Client: What is the starting design, and how does it sit on its target?

The target, a DUF4919 domain-containing protein from Flavobacteriales: MDKSNSQEIIKITKQILSIDYTDMLAHKILRQTYKIIGDTENEAKYKTIQFGLLNSIVKKGDGKTCATAWPIIQIEEEYFILKMLDVKLQKQSIDNKGGLCDKMDVKTENGDQKTYYFETSRVFEGYKKLGIK

The starting antibody Fv: VH: EVQLQESGPSLVKPSQTLSLTCSVTGDSDYYDDTSWIRKFPGNKLEYMGYINYYGYTYYHPSLKSRISITRDTSKNQYYLQLNSVTTEDTATYYCARDYGKYWGQGTSVTVSS VL: DIVLTQSPATLSVTPGDSVSLSCRASQSIDMLLHWYQQKSHESPRLLIKYTFFQSSGIPSRFSGSGSGTDFTLSINSVETEDFGMYFCQQDLTPPPTFGGGTKLEIK

The two are predicted to dock like this:
């Protein structure tokens, strides 16, 4: 990412937030861009919001079964959480056995196999509300 | 795998400048900060500051008047400079990357006349 | 600066015991609390990041919990290699700050 592009990224991303304040990816982009340019006050502001949104997801389950899946509203939240877990996605599939879930088969850095579940019904409700589906 | 190693003097006289080097090997080239942390006698840890990918720095407010963190990206080396040291700067100094996942071995510095 | 208060200062246990270490923040830090282990003559080792997430390579007997101002590191069935210092660190509000540490020692 080029430092000279940072102001345009901030402008565009703030436009996204004016439409959807709960967009975790948009808050993450602002946090990272402000960090890149050395603005620690704004970095902390958007870090607070990004991780507040993350916490609201992870406290609602343990991700180990579809019944206890982490509920997401945006597909990018799945990949962010997998990155936080230090795992590499091997296979993604759909599992309807306890709700509408993405089943994520992953590999840890030491080679162990694990499976995590994300509840996606609100992602599709969001697509319907925006007319994307 | 990222590896870090601190180097520099183990003894510095009061009022002098402490200068340390962190040498980084392995691949951690994605927007990592390089941080300096020190551990005082009695096991108290203090975060001193960092330098980011673009060379912007953050310094702990209590150190801001006498600390400098710099780098040489061609050597993948990071430098700590602490001016006007006192005996209260006696500590083990560490560099760290990837938000605390990777630490150097630490270098012990005594400030004594 | 955000002050992190760790308790107890020293915890004496027998291998096989399960223990909990406390870290309390002077103001809310949401989930931005990390746990480090430091053994004698070693560098700090990241155990838990963001309250809950084990760092890679950390044994499953280490787990974290809490939110806001009150955080706990749990060690289920302490092993002889676990004795040493444990530090919490907040990463929400600059400057990042560390707790004073808990020494886990053999009884």
């Amino acid at each position: 990412m080029d430092k000279s592009n940072s102001q345009e990224i901030i402008k565009i991303t703030k436009q996204i937030l004016s439409i959807d304040y709960t967009d975790m990816l948009a808050h993450k982009i602002l946090r990272q861009t402000y960090k890149i340019i050395g603005d620690t006050e704004n970095e902390a502001k958007y870090k607070t919001i990004q991780f507040g949104l993350l916490n609201s997801i992870v406290k609602k389950g343990d991700g180990k079964t579809c019944a206890t899946a982490w509920p997401i509203i945006q597909i990018e939240e799945e990949y962010f959480i997998l990155k936080m877990l230090d795992v590499k996605l091997q296979k993604q599939s759909i599992d309807n056995k306890g709700g509408l879930c993405d089943k994520m088969d992953v590999k840890t850095e030491n080679g162990d196999q694990k499976t995590y579940y994300f509840e996606t019904s609100r992602v599709f409700e969001g697509y319907k509300k925006l007319g994307i589906k | 795998e990222v590896q870090l190693q601190e180097s520099g003097p183990s003894l510095v006289k009061p009022s002098q400048t402490l200068s340390l080097t962190c040498s980084v090997t392995g691949d951690s080239d994605y927007y990592d900060d390089t941080s300096w942390i020190r551990k005082f006698p009695g096991n108290k840890l203090e975060y001193m500051g960092y330098i980011n990918y673009y060379g912007y720095t953050y310094y702990h407010p209590s150190l801001k008047s006498r600390i400098s963190i710099t780098r040489d990206t061609s050597k993948n080396q990071y430098y700590l400079q602490l001016n006007s040291v006192t005996t209260e700067d006696t500590a083990t100094y560490y560099c760290a990357r990837d938000y605390g996942k990777y630490w150097g071995q630490g270098t012990s510095v005594t400030v004594s006349s | 600066d955000i002050v992190l208060t760790q308790s107890p200062a020293t915890l004496s246990v027998t291998p096989g015991d399960s223990v909990s270490l406390s870290c309390r923040a002077s103001q809310s830090i949401d989930m931005l609390l990390h746990w480090y282990q430091q053994k004698s003559h070693e560098s700090p080792r990241l155990l838990i990041k963001y309250t809950f997430f084990q760092s890679s390579g950390i044994p499953s007997r280490f787990s974290g919990s809490g939110s806001g101002t009150d955080f706990t590191l749990s060690i289920n069935s302490v092993e002889t290699e676990d004795f040493g210092m444990y530090f919490c660190q907040q990463d929400l509000t600059p400057p990042p700050t560390f707790g004073g540490g808990t020494k886990l020692e053999i009884k």

Consultant: The heavy chain gathers around target Lys35 and Ile36. The light chain covers a helical surface around target Lys47 and Phe51 and reaches the acidic loop residues Asp86 and Glu109. Numbering is sequential along each chain. All structures and binding effects here are computed, not measured.

Client: What happens with heavy p.Asn52Val and light p.Leu32Met?

Consultant: This candidate comes out far behind the start in the prediction. Heavy Asn52, in CDR-H2, hydrogen-bonds to the backbone of target Lys35 and Ile36, which valine's side chain cannot do. Light Leu32, in CDR-L1, rests against target Lys47 and Phe51. The variant has no reliable placement, so its contacts are unknown.

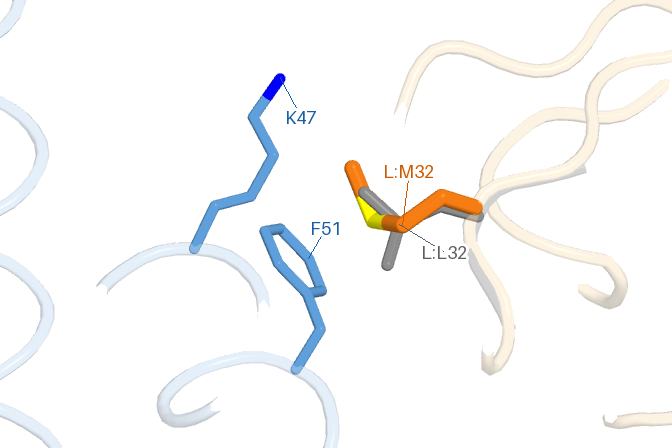
Light p.Leu32Met is overlaid on the earlier pose near target Lys47 and Phe51, with the old side chain gray, the new orange and the target blue. These views use one predicted model apiece and draw its polar contacts as dashes; a bond that most other predictions lack is treated as absent in the text.

Client: And light p.Lys49Tyr with p.Ser56Gly?

Consultant: The pair is predicted to bind worse. Framework Lys49 forms a salt bridge with target Asp86, and Ser56 in CDR-L2 hydrogen-bonds to target Glu109. Removing the charge and the hydroxyl may weaken the hold on this acidic patch, though the new pose is uncertain.

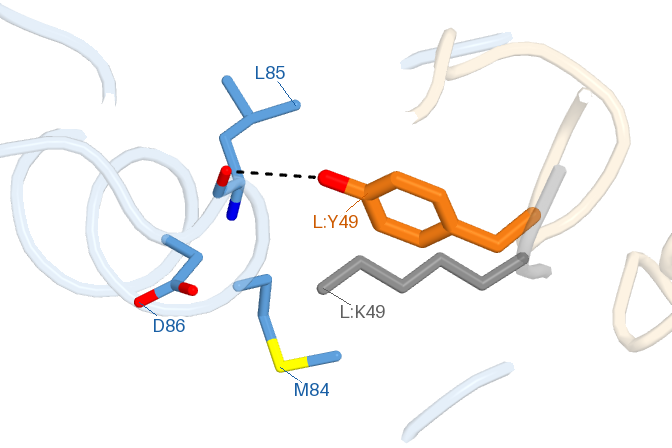
Light p.Lys49Tyr is shown with target Met84, Leu85 and Asp86.

Client: How about heavy p.Tyr54Phe and p.Tyr56His with light p.Tyr50His?

Consultant: Predicted binding is worse. Heavy Tyr54 hydrogen-bonds to the target's Met1 backbone, and heavy Tyr56 to its Lys3 while covering Ile36 through Gly38. Light Tyr50 lies against target Phe51 and Met84. Phenylalanine lacks the hydroxyl and histidine is smaller and more polar, but without a dependable pose the cause stays open.

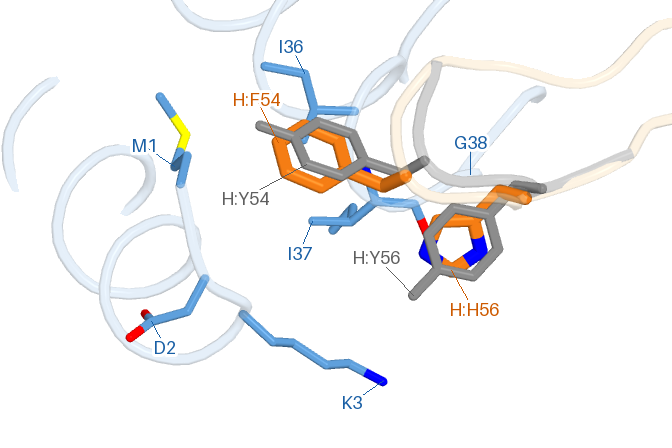
Heavy p.Tyr56His and p.Tyr54Phe appear near target Met1, Lys3 and Ile36.

Client: What of light p.Asp30Ser, p.Leu32Phe and p.Asp91Ser?

Consultant: They come out behind in the prediction. Asp30 only grazes target Thr48, while Asp91 in CDR-L3 forms a salt bridge with target Lys47 that serine cannot keep. A ring replacing Leu32 might crowd target Phe51, but the complex is too uncertain to tell.

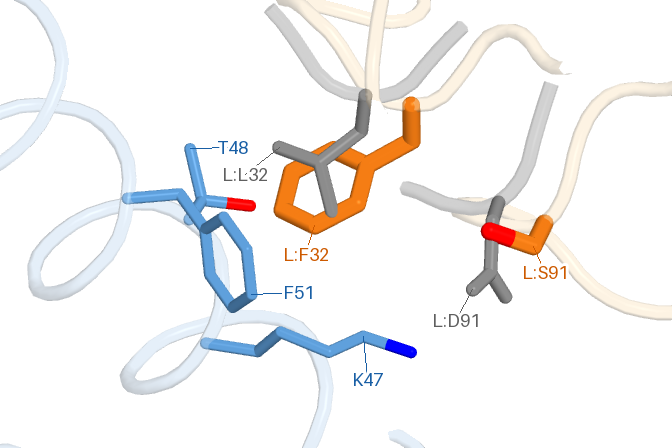
Light p.Leu32Phe and p.Asp91Ser are drawn with target Lys47, Thr48 and Phe51.

Client: Suppose we take heavy p.Tyr31Asp and light p.Ser56Lys.

Consultant: The prediction is about level, so the start remains the running best. Heavy position 31 makes no lasting contact either way. Light Lys56 still touches target Glu109 but loses serine's hydrogen bond and forms no salt bridge, despite the opposite charges. Heavy Tyr56 also stops packing against target Lys3.

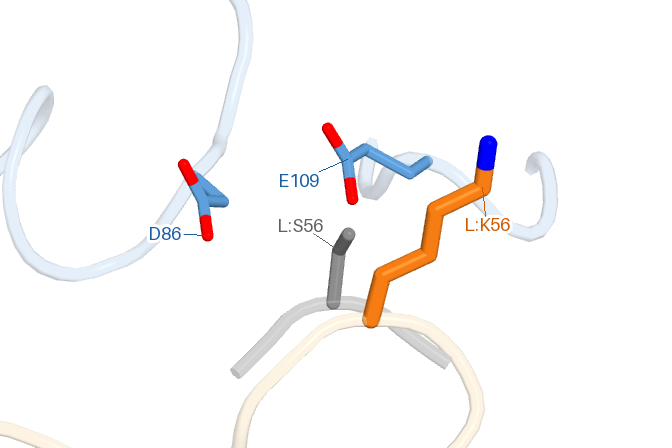
Light p.Ser56Lys is shown beside target Asp86 and Glu109.

Client: What about heavy p.Tyr54His and p.Tyr56Val with light p.Leu92Glu?

Consultant: That candidate is predicted to bind far worse. Both heavy tyrosines around target Ile36 give way to smaller residues, and a charge replaces the leucine against target Thr48. No trustworthy pose emerges to show which matters.

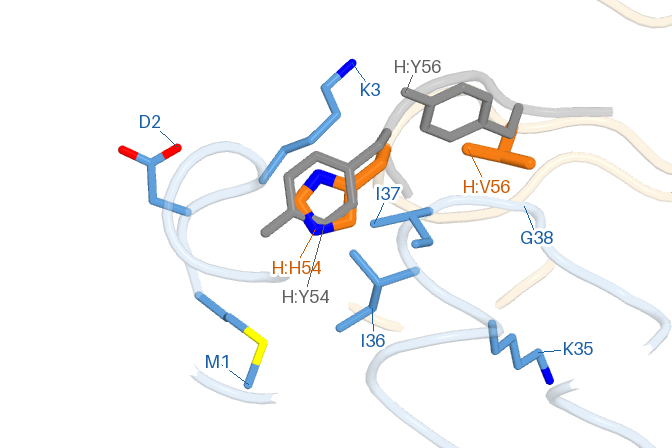
Heavy p.Tyr56Val and p.Tyr54His are overlaid on the earlier pose near target Met1, Lys3 and Ile36.

Client: And heavy p.Tyr54Gln and p.Tyr99Ala with light p.Leu92Pro?

Consultant: Predicted binding hardly changes, and they are not kept. Heavy Gln54 only brushes target Met1 and Ile36, and heavy Ala99 loses tyrosine's hydrogen bond to target Lys35. Light Pro92 meets target Ala44 instead of Thr48. New packing by light Leu32, Tyr50 and Phe53 may offset these and other losses, suggesting that neither replaced tyrosine is indispensable.

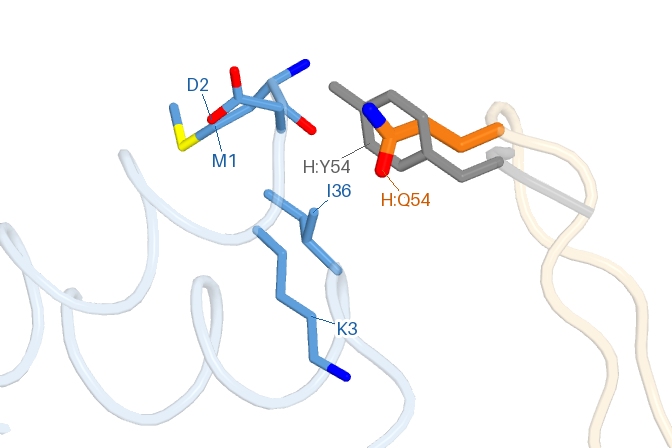
Heavy p.Tyr54Gln appears with target Met1, Asp2, Lys3 and Ile36.

Client: How do heavy p.Tyr56Phe and p.Tyr99Met fare?

Consultant: The prediction puts them far behind. Each removes a hydroxyl from a tyrosine bonded to a target lysine, Lys3 and Lys35 respectively. Since the candidate with alanine at 99 holds level, losing the Lys35 bond seems an incomplete explanation, and the unresolved pose adds nothing.

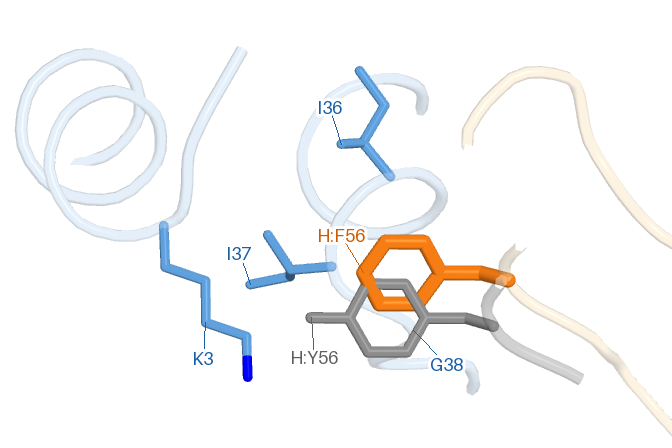
Heavy p.Tyr56Phe is drawn with target Lys3, Ile36, Ile37 and Gly38.

Client: What about heavy p.Asn52Thr and p.Tyr56Thr with light p.Asp91Ala?

Consultant: This candidate comes out ahead in the prediction and becomes the running best. Heavy Thr52 trades asparagine's backbone bonds for packing against target Lys35. Heavy Thr56 lets go of target Lys3 but hydrogen-bonds to the backbone of Ile36 while still packing there, which plausibly suits a short side chain with both hydroxyl and methyl. Light Ala91 gives up the salt bridge to target Lys47 yet keeps its backbone hydrogen bond. The credit cannot be divided.

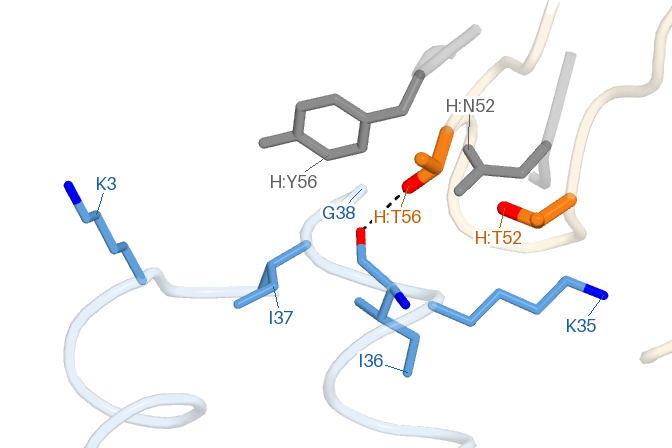
Heavy p.Tyr56Thr and p.Asn52Thr are shown with target Lys3, Lys35, Ile36 and Gly38.

Client: From there, what do heavy p.Tyr99Glu and light p.Thr93Leu do?

Consultant: They are predicted to bind better, and both carry forward. In the running best, heavy Tyr99 in CDR-H3 has no stable contact, whereas glutamate forms a salt bridge with target Arg31. Light Leu93 packs against target Ala44, which threonine only skims. Light Asp30 and Tyr50 gain packing, while light Phe53 leaves target Leu85. Charge pairing and fuller packing may both help.

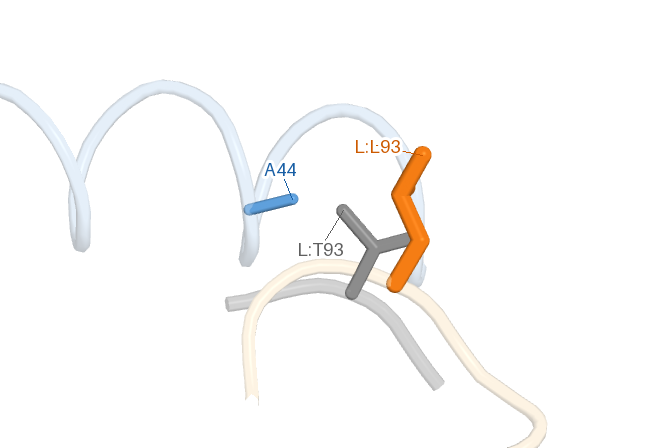
Light p.Thr93Leu appears beside target Ala44.

Client: And heavy p.Thr56His with light p.Leu32Tyr and p.Pro94Leu?

Consultant: Predicted binding is much worse, with no convincing pose. The mutations replace the threonine bonded to target Ile36, the leucine against target Lys47 and Phe51, and the rigid proline on target Thr40. Every candidate changing light Leu32 falls behind, hinting at a snug fit, though none changes it alone.

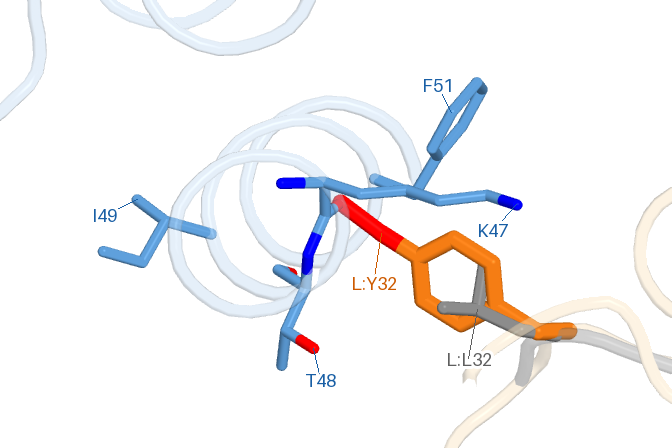
Light p.Leu32Tyr is drawn with target Lys47, Thr48, Ile49 and Phe51.

Client: What comes of light p.Leu92Val and p.Pro96Tyr?

Consultant: The pair comes out ahead in the prediction, giving a new running best. Leu92 packs against target Ala44, while valine only brushes Ala44 and Thr48. Tyr96 just reaches target Glu43, where proline has no lasting contact. Such faint contacts explain little. The benefit may be indirect, as light Leu93 shifts from target Ala44 to Thr40 and Glu41, and heavy Thr52 regains packing against target Lys35.

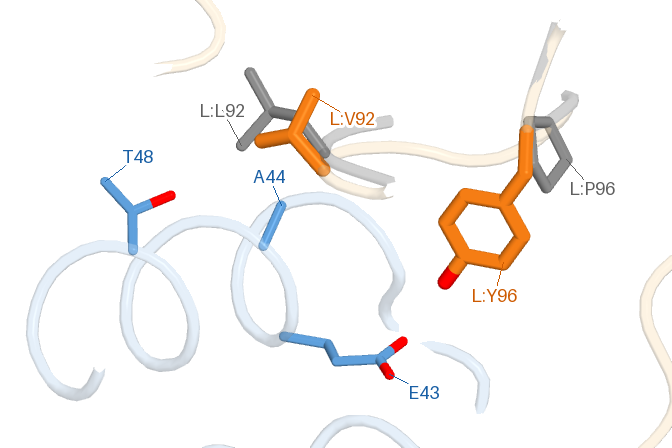
Light p.Leu92Val and p.Pro96Tyr are shown with target Glu43, Ala44 and Thr48.

Client: How about heavy p.Asp27Ile and p.Tyr54Glu?

Consultant: The prediction is essentially unchanged, and the running best stands. Position 27, in CDR-H1, makes no persistent contact with either residue. Glu54 packs against target Ile36 as tyrosine does, so that contact apparently needs no ring.

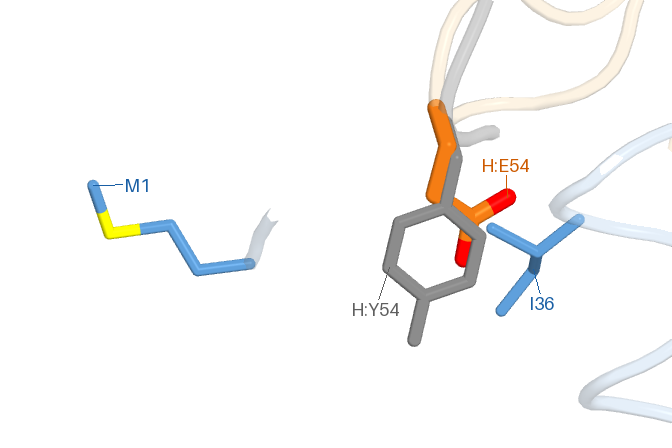
Heavy p.Tyr54Glu appears near target Met1 and Ile36.

Client: And heavy p.Glu99Met with light p.Lys49Trp?

Consultant: This one is predicted to bind far worse. Heavy Glu99 by now pairs with target Arg31 and Lys47, and methionine engages neither. Light Trp49 keeps lysine's packing and hydrogen bond with target Met84 but loses the salt bridge to Asp86. The lost charge pairs are the likely cause, though their shares are unknown.

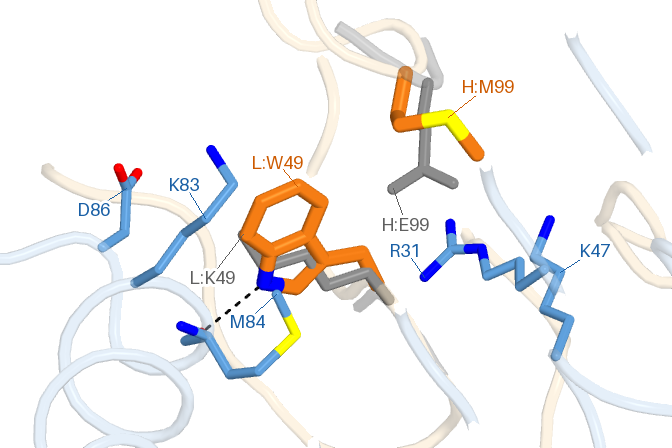
Light p.Lys49Trp and heavy p.Glu99Met are drawn with target Arg31, Lys47, Met84 and Asp86.

Client: What about heavy p.Thr56Ile and p.Lys101Leu?

Consultant: They fall behind in the prediction. Ile56 lacks the hydroxyl for bonding to the target's Ile36 backbone and makes only glancing contact. Leu101 loses lysine's salt bridges to target Asp86 and Glu109, and heavy Tyr50 and Thr52 slip off target Lys35. These polar partners seem poorly served by hydrocarbon side chains.

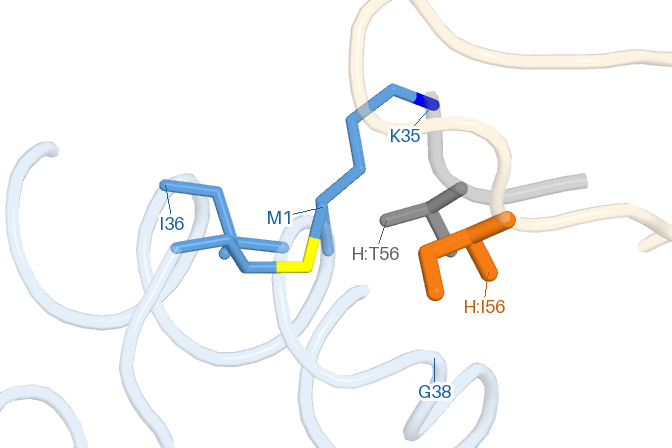
Heavy p.Thr56Ile is shown with target Met1, Lys35, Ile36 and Gly38.

Client: Which design is best overall?

Consultant: The one carrying heavy p.Asn52Thr, p.Tyr56Thr and p.Tyr99Glu with light p.Asp91Ala, p.Leu92Val, p.Thr93Leu and p.Pro96Tyr. It is predicted to bind far better than the start, with a confidently modelled interface.

Its sequence: VH: EVQLQESGPSLVKPSQTLSLTCSVTGDSDYYDDTSWIRKFPGNKLEYMGYITYYGTTYYHPSLKSRISITRDTSKNQYYLQLNSVTTEDTATYYCARDEGKYWGQGTSVTVSS VL: DIVLTQSPATLSVTPGDSVSLSCRASQSIDMLLHWYQQKSHESPRLLIKYTFFQSSGIPSRFSGSGSGTDFTLSINSVETEDFGMYFCQQAVLPPYTFGGGTKLEIK

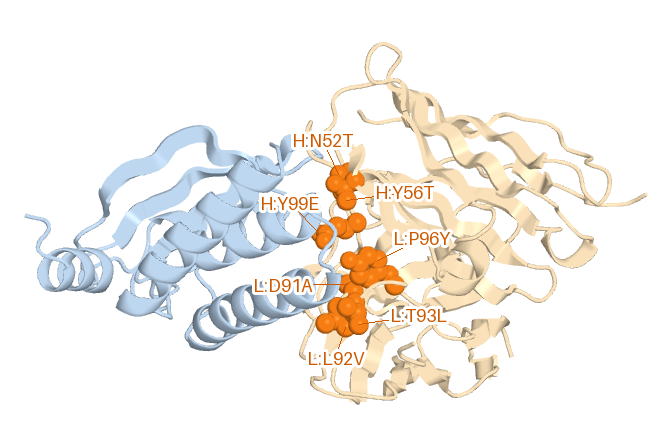
The whole final complex shows the target in pale blue, the binder in pale orange and the changed side chains as orange spheres.

Client: So what does this target want from a binder?

Consultant: The predictions favor matched charges: heavy Asp33 facing target Lys35, heavy Glu99 facing target Arg31 and Lys47, and heavy Lys101 and light Lys49 facing the acidic patch at target Asp86 and Glu109. They favor compact threonines at heavy 52 and 56, the latter bonding to the target's Ile36 backbone. Light Met31, Leu32, Tyr50 and Phe53 supply nonpolar packing around target Phe51 and Met84, and light Leu93 and Pro94 cover target Thr40. Light 91 can rely on its backbone, and heavy 54 tolerates some variety.

They disfavor hydrophobic replacements for heavy Glu99, heavy Lys101 or light Lys49, losing the hydroxyl at heavy 56, and bulkier residues at light 32. Each preference is an inference, because every candidate changes more than one residue.